# Tuning a minibinder against thymidine kinase

The target is thymidine kinase from Candidatus Yanofskybacteria.

Target sequence: MADVTVVVGPMRSGKSEEIIGEANKYLIAGMKVLVVKPAIDKRTTGAIASRKWDGGKPVLTKELSAMEVKDEEHLRSLIRRYNPEIIIADECQFFDSWFYDVMLYAAKYLDIPVWLSGLDLDAWKRPFLIMPNLLALADVVIKKTAVCSKCRHLGARFTQKLSGTSSQIEVGDVQYEPRCEKCHVLPSV

Starting binder, 65 residues: QKFTRKEYAYFYFMQMLSKMLKKGSDKTDEAQKAFLKYLEENDDDDVSEEEVEKEMEEKFKKYLQ

Structure prediction before any mutation:
Amino acid sequence: MADVTVVVGPMRSGKSEEIIGEANKYLIAGMKVLVVKPAIDKRTTGAIASRKWDGGKPVLTKELSAMEVKDEEHLRSLIRRYNPEIIIADECQFFDSWFYDVMLYAAKYLDIPVWLSGLDLDAWKRPFLIMPNLLALADVVIKKTAVCSKCRHLGARFTQKLSGTSSQIEVGDVQYEPRCEKCHVLPSV
Amino acid sequence: QKFTRKEYAYFYFMQMLSKMLKKGSDKTDEAQKAFLKYLEENDDDDVSEEEVEKEMEEKFKKYLQ
Repeated sequence: MADVTVVVGPMRSGKSEEIIGEANKYLIAGMKVLVVKPAIDKRTTGAIASRKWDGGKPVLTKELSAMEVKDEEHLRSLIRRYNPEIIIADECQFFDSWFYDVMLYAAKYLDIPVWLSGLDLDAWKRPFLIMPNLLALADVVIKKTAVCSKCRHLGARFTQKLSGTSSQIEVGDVQYEPRCEKCHVLPSV
Repeated sequence: QKFTRKEYAYFYFMQMLSKMLKKGSDKTDEAQKAFLKYLEENDDDDVSEEEVEKEMEEKFKKYLQ
């Protein structure tokens, strides 16, 4: 049976860089890599990406092409027909509950290593959708931190919502930043 | 079941990217930008695998040099 590795942390914590690095190792080894992201995530199309912040503006540092997955049947078809030797997934908080079952099956029945990345907590410090279930599935958990945007503490674990609505999933231009526990403020609704 | 244009193109591109990385190519970032542009410029329609492979080979052969 293969391992499920789950990489979590707030935005700007280097989660995507971690999973891109793992994917590149398999690609260098000549192995078949399936990189996926949920189709609902419209912030980056056709790729997963890592960024650094320069003067408050994001700058793309790494990118890896990714298949946008629409639903369970789509992902199961990709796995069956492509027969990947590793599965890499980003923005996993946006997948529906079927994603747990597919990743369990891929890792524990098909013997395919799985690396999952996502936000463990939402802006209210609540578990982000499916992520608690994926963390329970995980054989390995990598919990990353960011630099607090307010006080520069190196242990920022929380996503601060600066604008938008009370929705856990936002449409349009919404500002977020990482903050430590001391600086984080629960969003008003 | 057949894959769509973007699915065939993705699998071709990932194979190409693997070959480039094995050779230590410094063009992988350029190739990925070109592939994302290809995805943006094309509809995700139903086409033959052979047609997509021909398109991808023509557009991306310079990265395998």

All structures and binding outcomes here come from computation rather than measurement.

## 1. Binder residues Gln1, Glu7 and Phe11

Asparagine replaces Gln1, glutamine replaces Glu7 and tyrosine replaces Phe11. Gln1, in the opening loop, makes a backbone hydrogen bond to the target's Arg81. In helix 1, Glu7 hydrogen-bonds to the target's His74 and touches Met67 and Leu78, while Phe11 meets Leu78 and Tyr82.

These substitutions are predicted to hinder binding severely, and are dropped. Asn1 finds no steady partner, and Gln7 and Tyr11 both leave Leu78. Uncovering that hydrophobic side chain may be costly, though no single substitution can be blamed.

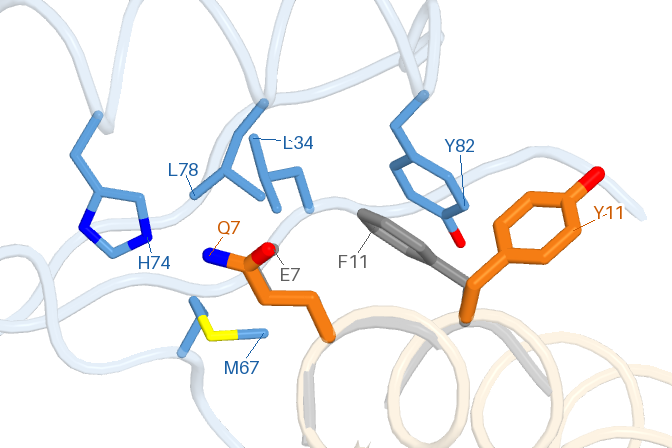
Glutamine at 7 and tyrosine at 11 near the target's Met67, His74, Leu78 and Tyr82, with old side chains gray, new ones orange and target residues blue. Each close-up shows one of several predicted models, with close polar atoms joined by dashes; the text goes by what most predictions agree on, which may be fewer bonds.

## 2. Binder residues Phe3 and Lys22

Leucine replaces Phe3, which lies against the target's Leu78 and Arg81, and arginine replaces Lys22, which touches its Ile28.

Predicted affinity stands about level with the working design, which stays unchanged. Leu3 keeps only Arg81, while Arg22 reaches both Ile28 and Gly30. The loss and gain may cancel, or both may be minor.

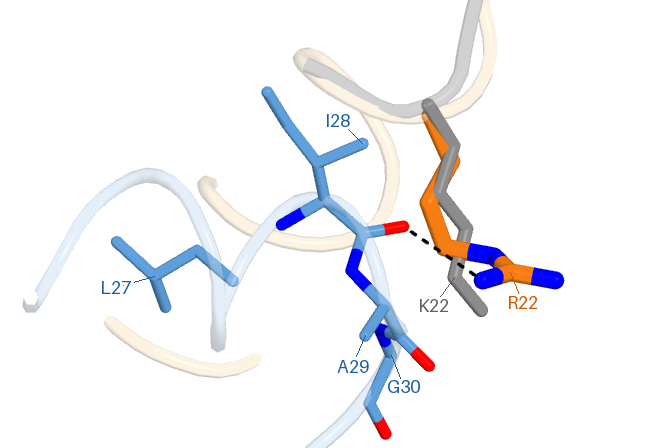
Arginine at 22 beside target residues Leu27 to Gly30.

## 3. Binder residues Tyr10 and Phe13

Both helix 1 residues change, Tyr10 to phenylalanine and Phe13 to leucine. Tyr10 covers the target's Leu34, Ser65, Ala66 and Met67 and hydrogen-bonds to the Val35 backbone. Phe13 touches Ser65.

Binding is expected to stay about level, and neither substitution is kept. Phe10 loses the hydrogen bond but rests against Val35, Ala66 and Met67, and Leu13 only grazes Ser65. The hydroxyl at 10 appears dispensable.

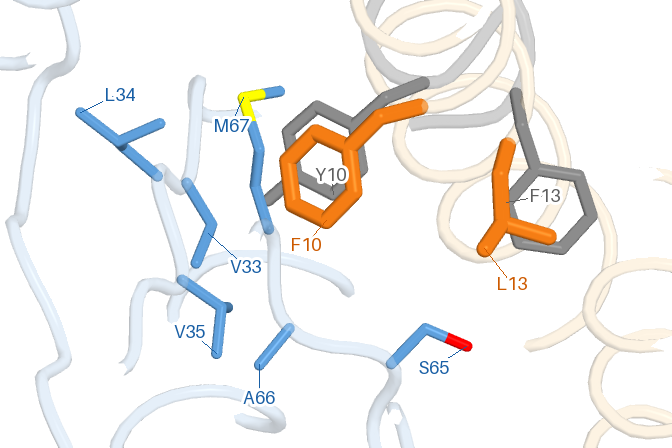
Phenylalanine at 10 and leucine at 13 near the target's Val33 to Val35 and Ser65 to Met67.

## 4. Binder residues Glu7 and Leu17

This step puts glutamine in place of Glu7, beside the target's Met67, His74 and Leu78, and tyrosine in place of Leu17, which touches its Leu27.

The modelled binder holds the target less firmly, so both are dropped. Tyr17 keeps Leu27 and adds Leu64. Gln7 still bonds to His74 but again leaves Leu78. That loss or the missing negative charge could be responsible, as could the bulkier tyrosine.

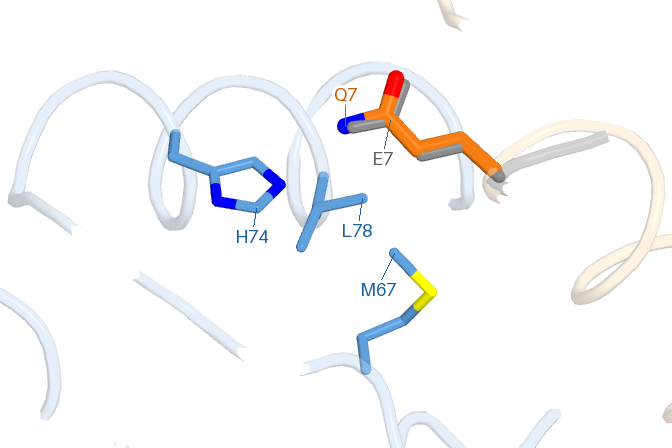
Glutamine at 7 with the target's Met67, His74 and Leu78.

## 5. Binder residues Glu7 and Phe35

Aspartate replaces Glu7, the partner of the target's His74, Met67 and Leu78. In helix 2, methionine replaces Phe35, which leans on the target's Ser65.

This binder is predicted to grip the target better and becomes the working design. Asp7 keeps only the His74 hydrogen bond, and Met35 just brushes Ser65. Elsewhere, binder Gln1 reaches His74 and binder Asp44 forms a salt bridge with the target's Lys70. A shorter acid may let this region settle better. Since Asp7 also leaves Leu78, that loss alone seems a poor explanation for step 4.

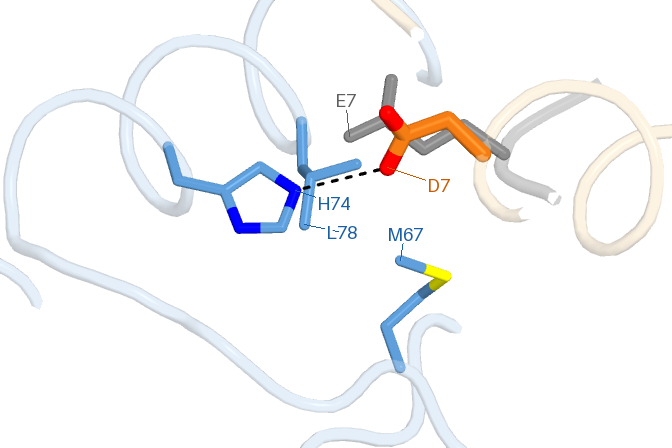
Aspartate at 7 with the target's Met67, His74 and Leu78.

## 6. Binder residues Phe11 and Lys22

Leucine replaces Phe11, now touching the target's Leu78, Arg81 and Tyr82. Isoleucine replaces Lys22, which skims its Ile28.

Predicted recognition is about equal to that of the working design, and neither is kept. Leu11 retains only Tyr82, while Ile22 rests on Ile28 as binder Leu21 leaves it. A smaller hydrophobic residue seems tolerable at 11, at least in this pairing.

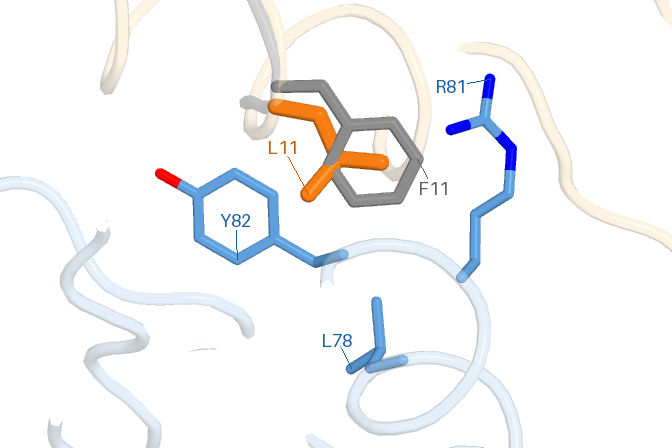
Leucine at 11 near the target's Leu78, Arg81 and Tyr82.

## 7. Binder residues Tyr10 and Phe11

Alanine replaces Tyr10, which covers the target's Leu34 and Ser65 to Met67 and bonds to the Val33 and Val35 backbones. Tyrosine replaces Phe11, which meets Leu78, Arg81 and Tyr82.

The pair is predicted to hinder binding greatly and is discarded. The binder adopts a different pose, with Ala10 at the target's Leu27 and Tyr11 along Lys62, Glu63 and Leu64. Removing one ring and making its neighbor more polar probably undoes the anchor that positions helix 1.

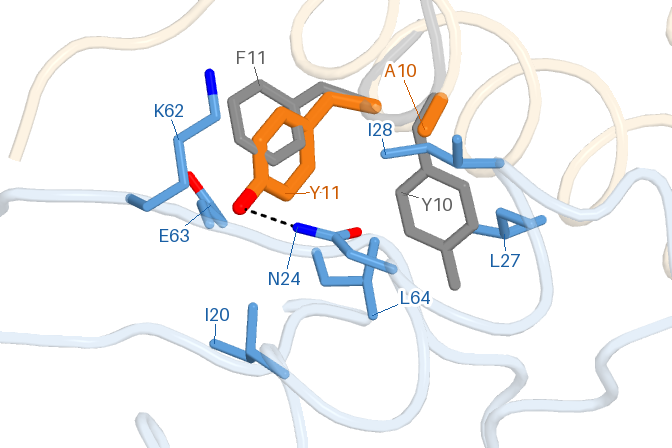
Alanine at 10 and tyrosine at 11 near the target's Leu27 and Lys62 to Leu64, with the old binder laid onto the new pose.

## 8. Binder residues Phe3 and Phe13

Leucine replaces Phe3, which touches the target's Ser77, Leu78 and Arg81, and isoleucine replaces Phe13, next to its Ser65.

Computed affinity stands above that of the working design, so both carry forward. Leu3 keeps Ser77 and Arg81, and Ile13 hardly reaches Ser65. Binder Asp7 gains Leu78, Tyr10 gains Val35, and Gln1 makes a backbone hydrogen bond to Ser77. Smaller side chains may let their neighbors seat better, but Leu3 brought no gain in step 2, so context seems to matter.

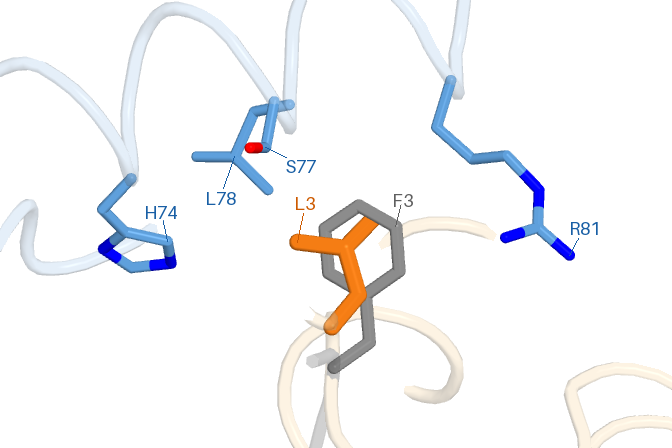
Leucine at 3 with the target's His74, Ser77, Leu78 and Arg81.

## 9. Binder residues Asp7 and Lys22

Glutamate replaces Asp7, which bonds to the target's His74 and touches Met67 and Leu78. Leucine replaces Lys22, at the edge of the target's Ile28.

Binding is expected to fall sharply, and both are dropped. Leu22 remains peripheral. Glu7 keeps the aspartate's contacts and adds a salt bridge to Arg81, but binder Gln1 loses the target's Glu73, His74 and Ser77. The longer acid may displace the opening loop.

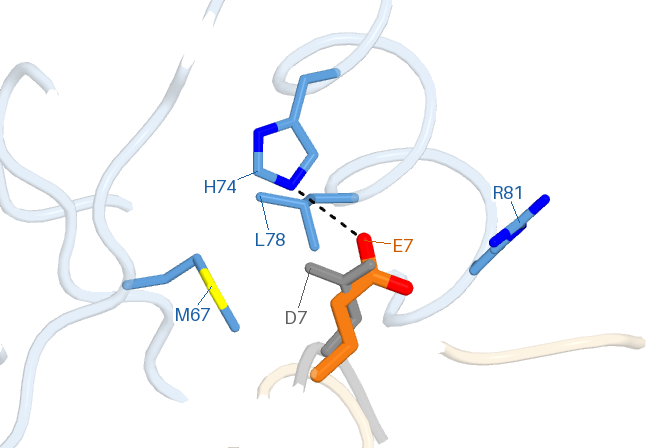
Glutamate at 7 with the target's Met67, His74, Leu78 and Arg81.

## 10. Binder residues Gln1, Leu3 and Ser18

Arginine replaces Gln1, isoleucine replaces Leu3 and asparagine replaces Ser18. Gln1 meets the target's Glu73, His74 and Ser77, Leu3 touches Ser77 and Arg81, and Ser18 hydrogen-bonds to the Leu27 backbone.

The modelled binder holds the target far less firmly, and all three are discarded. Ile3 keeps the same partners, but Arg1 brings positive charge near the target's Lys70. Asn18 shifts to Gly30 and Met31, while binder Met14 loses Leu27 and Leu21 loses Ile28. Repulsion and a loosened helix 1 are both plausible causes.

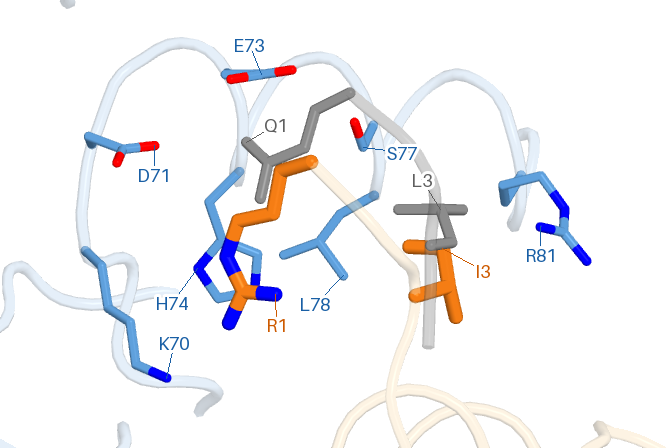
Arginine at 1 and isoleucine at 3 near the target's Lys70, Glu73, His74, Ser77 and Arg81.

## 11. Binder residues Lys6 and Gln15

Tyrosine replaces Lys6 and isoleucine replaces Gln15. The old helix 1 residues only graze the target's Met67 and Tyr82, respectively.

This binder is predicted to grip about the same, so the working design stands. Tyr6 stays marginal and Ile15 settles against Tyr82. Binder Met14 and Leu21 again lose Leu27 and Ile28, so those losses alone probably do not explain step 10.

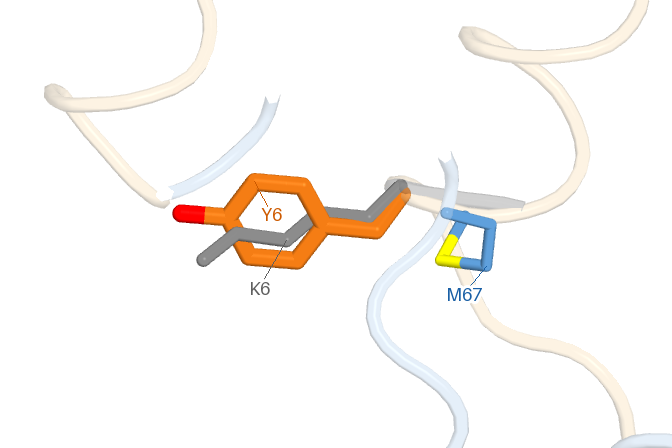
Tyrosine at 6 near the target's Met67.

## 12. Binder residues Lys6, Lys22 and Met35

Histidine replaces Lys6, arginine replaces Lys22 and tyrosine replaces Met35. The lysines skim the target's Met67 and Ile28, respectively, and Met35 has no steady partner.

Predicted recognition improves, and this becomes the working design. His6 stays marginal, Arg22 lies against Ile28 and Gly30, and Tyr35 puts a ring back on the target's Ser65. Fuller coverage of these edges may help, though the credit is shared and Arg22 brought no gain in step 2.

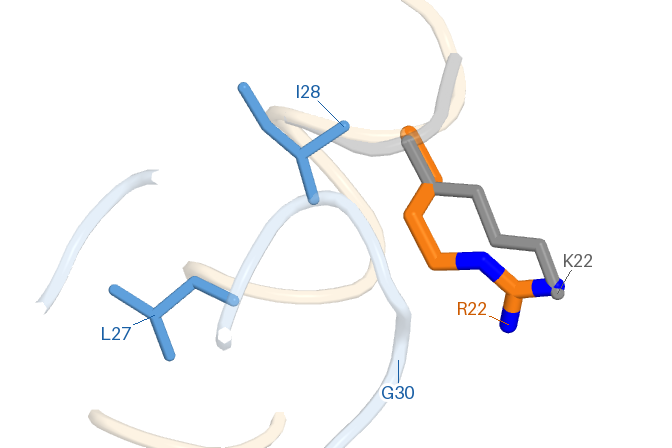
Arginine at 22 with the target's Leu27, Ile28 and Gly30.

## 13. Binder residues Phe11 and Gln32

Leucine replaces Phe11, against the target's Leu78, Arg81 and Tyr82. Phenylalanine replaces Gln32 of helix 2, which touches the target's Leu64 and hydrogen-bonds to Glu63 and Ser65.

The pair is predicted to hinder binding badly and is dropped. Leu11 again keeps only Tyr82. Phe32 spreads over Ala47 and Glu63 to Ser65 but cannot satisfy their backbone groups as an amide can. Since Leu11 was tolerated earlier, Phe32 is the likelier cause.

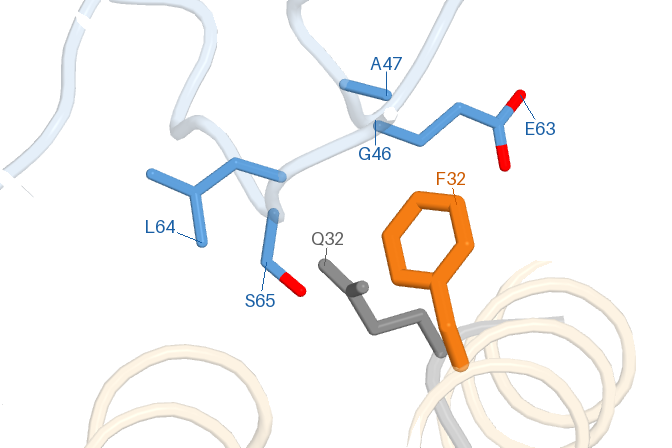
Phenylalanine at 32 with the target's Gly46, Ala47 and Glu63 to Ser65.

## 14. Binder residues Asp7 and Leu36

Glutamate replaces Asp7, beside the target's Met67, His74 and Leu78, and methionine replaces Leu36, which touches its Gly46.

Computed affinity stands below that of the working design, and neither is kept. Met36 moves to Ala47. Glu7 keeps its partners, yet binder Gln1 loses Glu73, Leu3 loses Ser77 and Tyr8 loses its hydrogen bond to Arg81. As in step 9, the extra length may unsettle the neighbors.

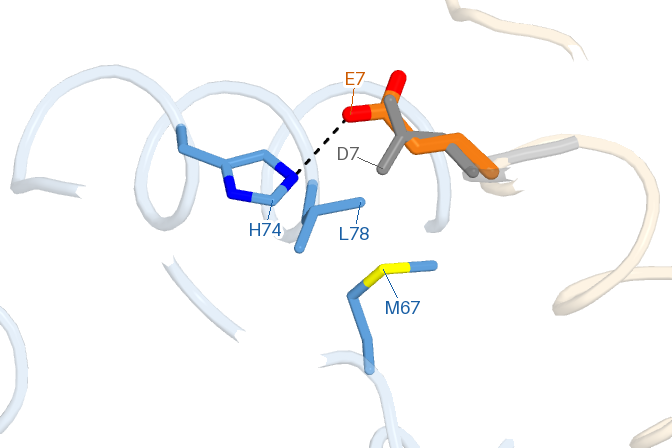
Glutamate at 7 beside the target's Met67, His74 and Leu78.

## 15. Binder residues Gln15 and Asp46

Glycine replaces Gln15, now touching the target's Tyr82, and proline replaces Asp46, a loop residue with no steady target contact.

Binding is expected to stay about level, leaving the working design unchanged. Neither new residue holds the target, suggesting that the contact from position 15 contributes little.

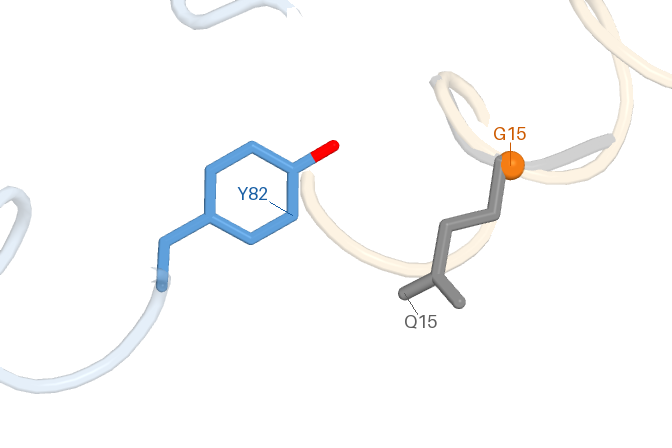
Glycine at 15 near the target's Tyr82.

## 16. Binder residues Phe11 and Leu21

Glutamate replaces Phe11, which meets the target's Leu78, Arg81 and Tyr82. Glutamine replaces Leu21, which rests on its Leu27 and Ile28.

The modelled binder holds the target much less firmly, so both are dropped. Glu11 keeps only Tyr82. Gln21 keeps Leu27 and bonds to the target's Asn24 but leaves Ile28. Polar groups on these hydrophobic patches probably give up water without enough in return.

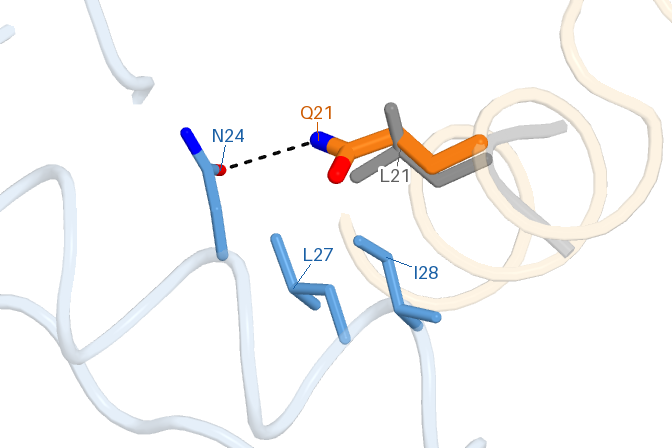
Glutamine at 21 with the target's Asn24, Leu27 and Ile28.

## 17. Binder residues Leu3 and Tyr10

Serine replaces Leu3, which touches the target's Ser77 and Arg81. Glutamine replaces Tyr10, which covers Leu34 and Ser65 to Met67 and bonds to Val35.

This binder is predicted to grip far worse and is discarded. Ser3 merely brushes the target's Lys70. Gln10 stays along Ser65 to Met67, bonding to the Ser65 backbone, but loses Leu34 and Val35. The new bond apparently cannot make up for the hydrophobic bulk lost at both positions.

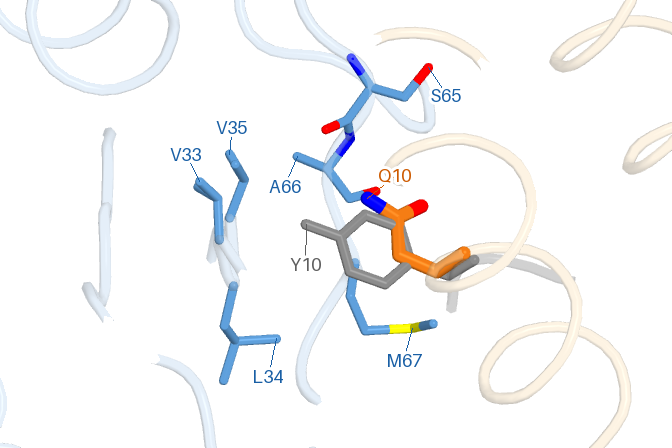
Glutamine at 10 with the target's Val33 to Val35 and Ser65 to Met67.

## 18. Binder residues Gln15 and Glu49

Arginine replaces Gln15, next to the target's Tyr82. In helix 3, threonine replaces Glu49, which forms a salt bridge with the target's Arg81.

Predicted recognition is about equal, and neither is kept. Both new residues only graze those partners, so the salt bridge seems expendable, perhaps because water competes for it.

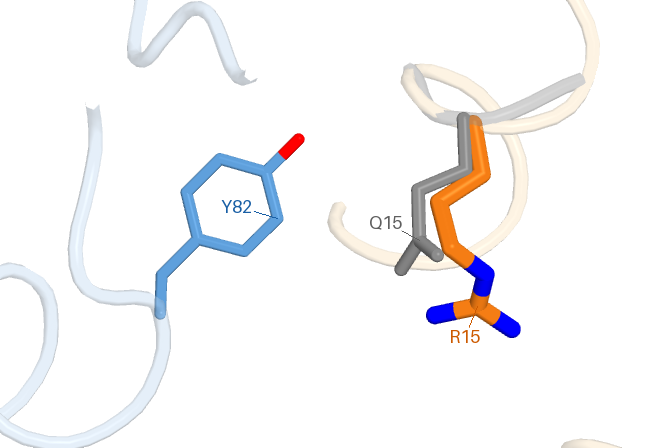
Arginine at 15 near the target's Tyr82.

## What this target wants from a binder

The best design comes from step 12 and is predicted to bind far better than the start, with a confidently modelled interface. Its substitutions are Leu3, His6, Asp7, Ile13, Arg22 and Tyr35.

Final binder: QKLTRHDYAYFYIMQMLSKMLRKGSDKTDEAQKAYLKYLEENDDDDVSEEEVEKEMEEKFKKYLQ

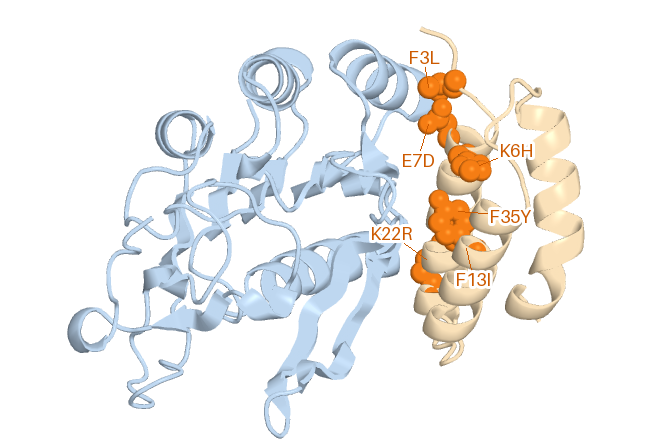
The final complex, with the target pale blue, the binder pale orange and side chains that differ from the start as orange spheres.

Helix 1 carries most of the interface. The predictions favor an aromatic ring at binder position 10, over the target's Leu34 and Ser65 to Met67, and a nonpolar residue at 11, facing Leu78 and Tyr82. At 7 they favor a short acid bonded to His74. Binder Met14, Ser18 and Leu21 cover the target's Leu27, with Arg22 reaching Ile28 and Gly30.

Outside that helix, they favor glutamine at 1, a hydrophobic residue at 3 and a hydrogen-bonding amide at 32, facing the target's Glu63 and Ser65. Positions 6, 15, 46 and 49 look permissive.

The predictions argue against losing the ring at 10, polar groups at 3, 11 or 21, longer side chains at 7, a ring at 32 and positive charge near the target's Lys70. Because every step combines substitutions, these preferences remain inferences.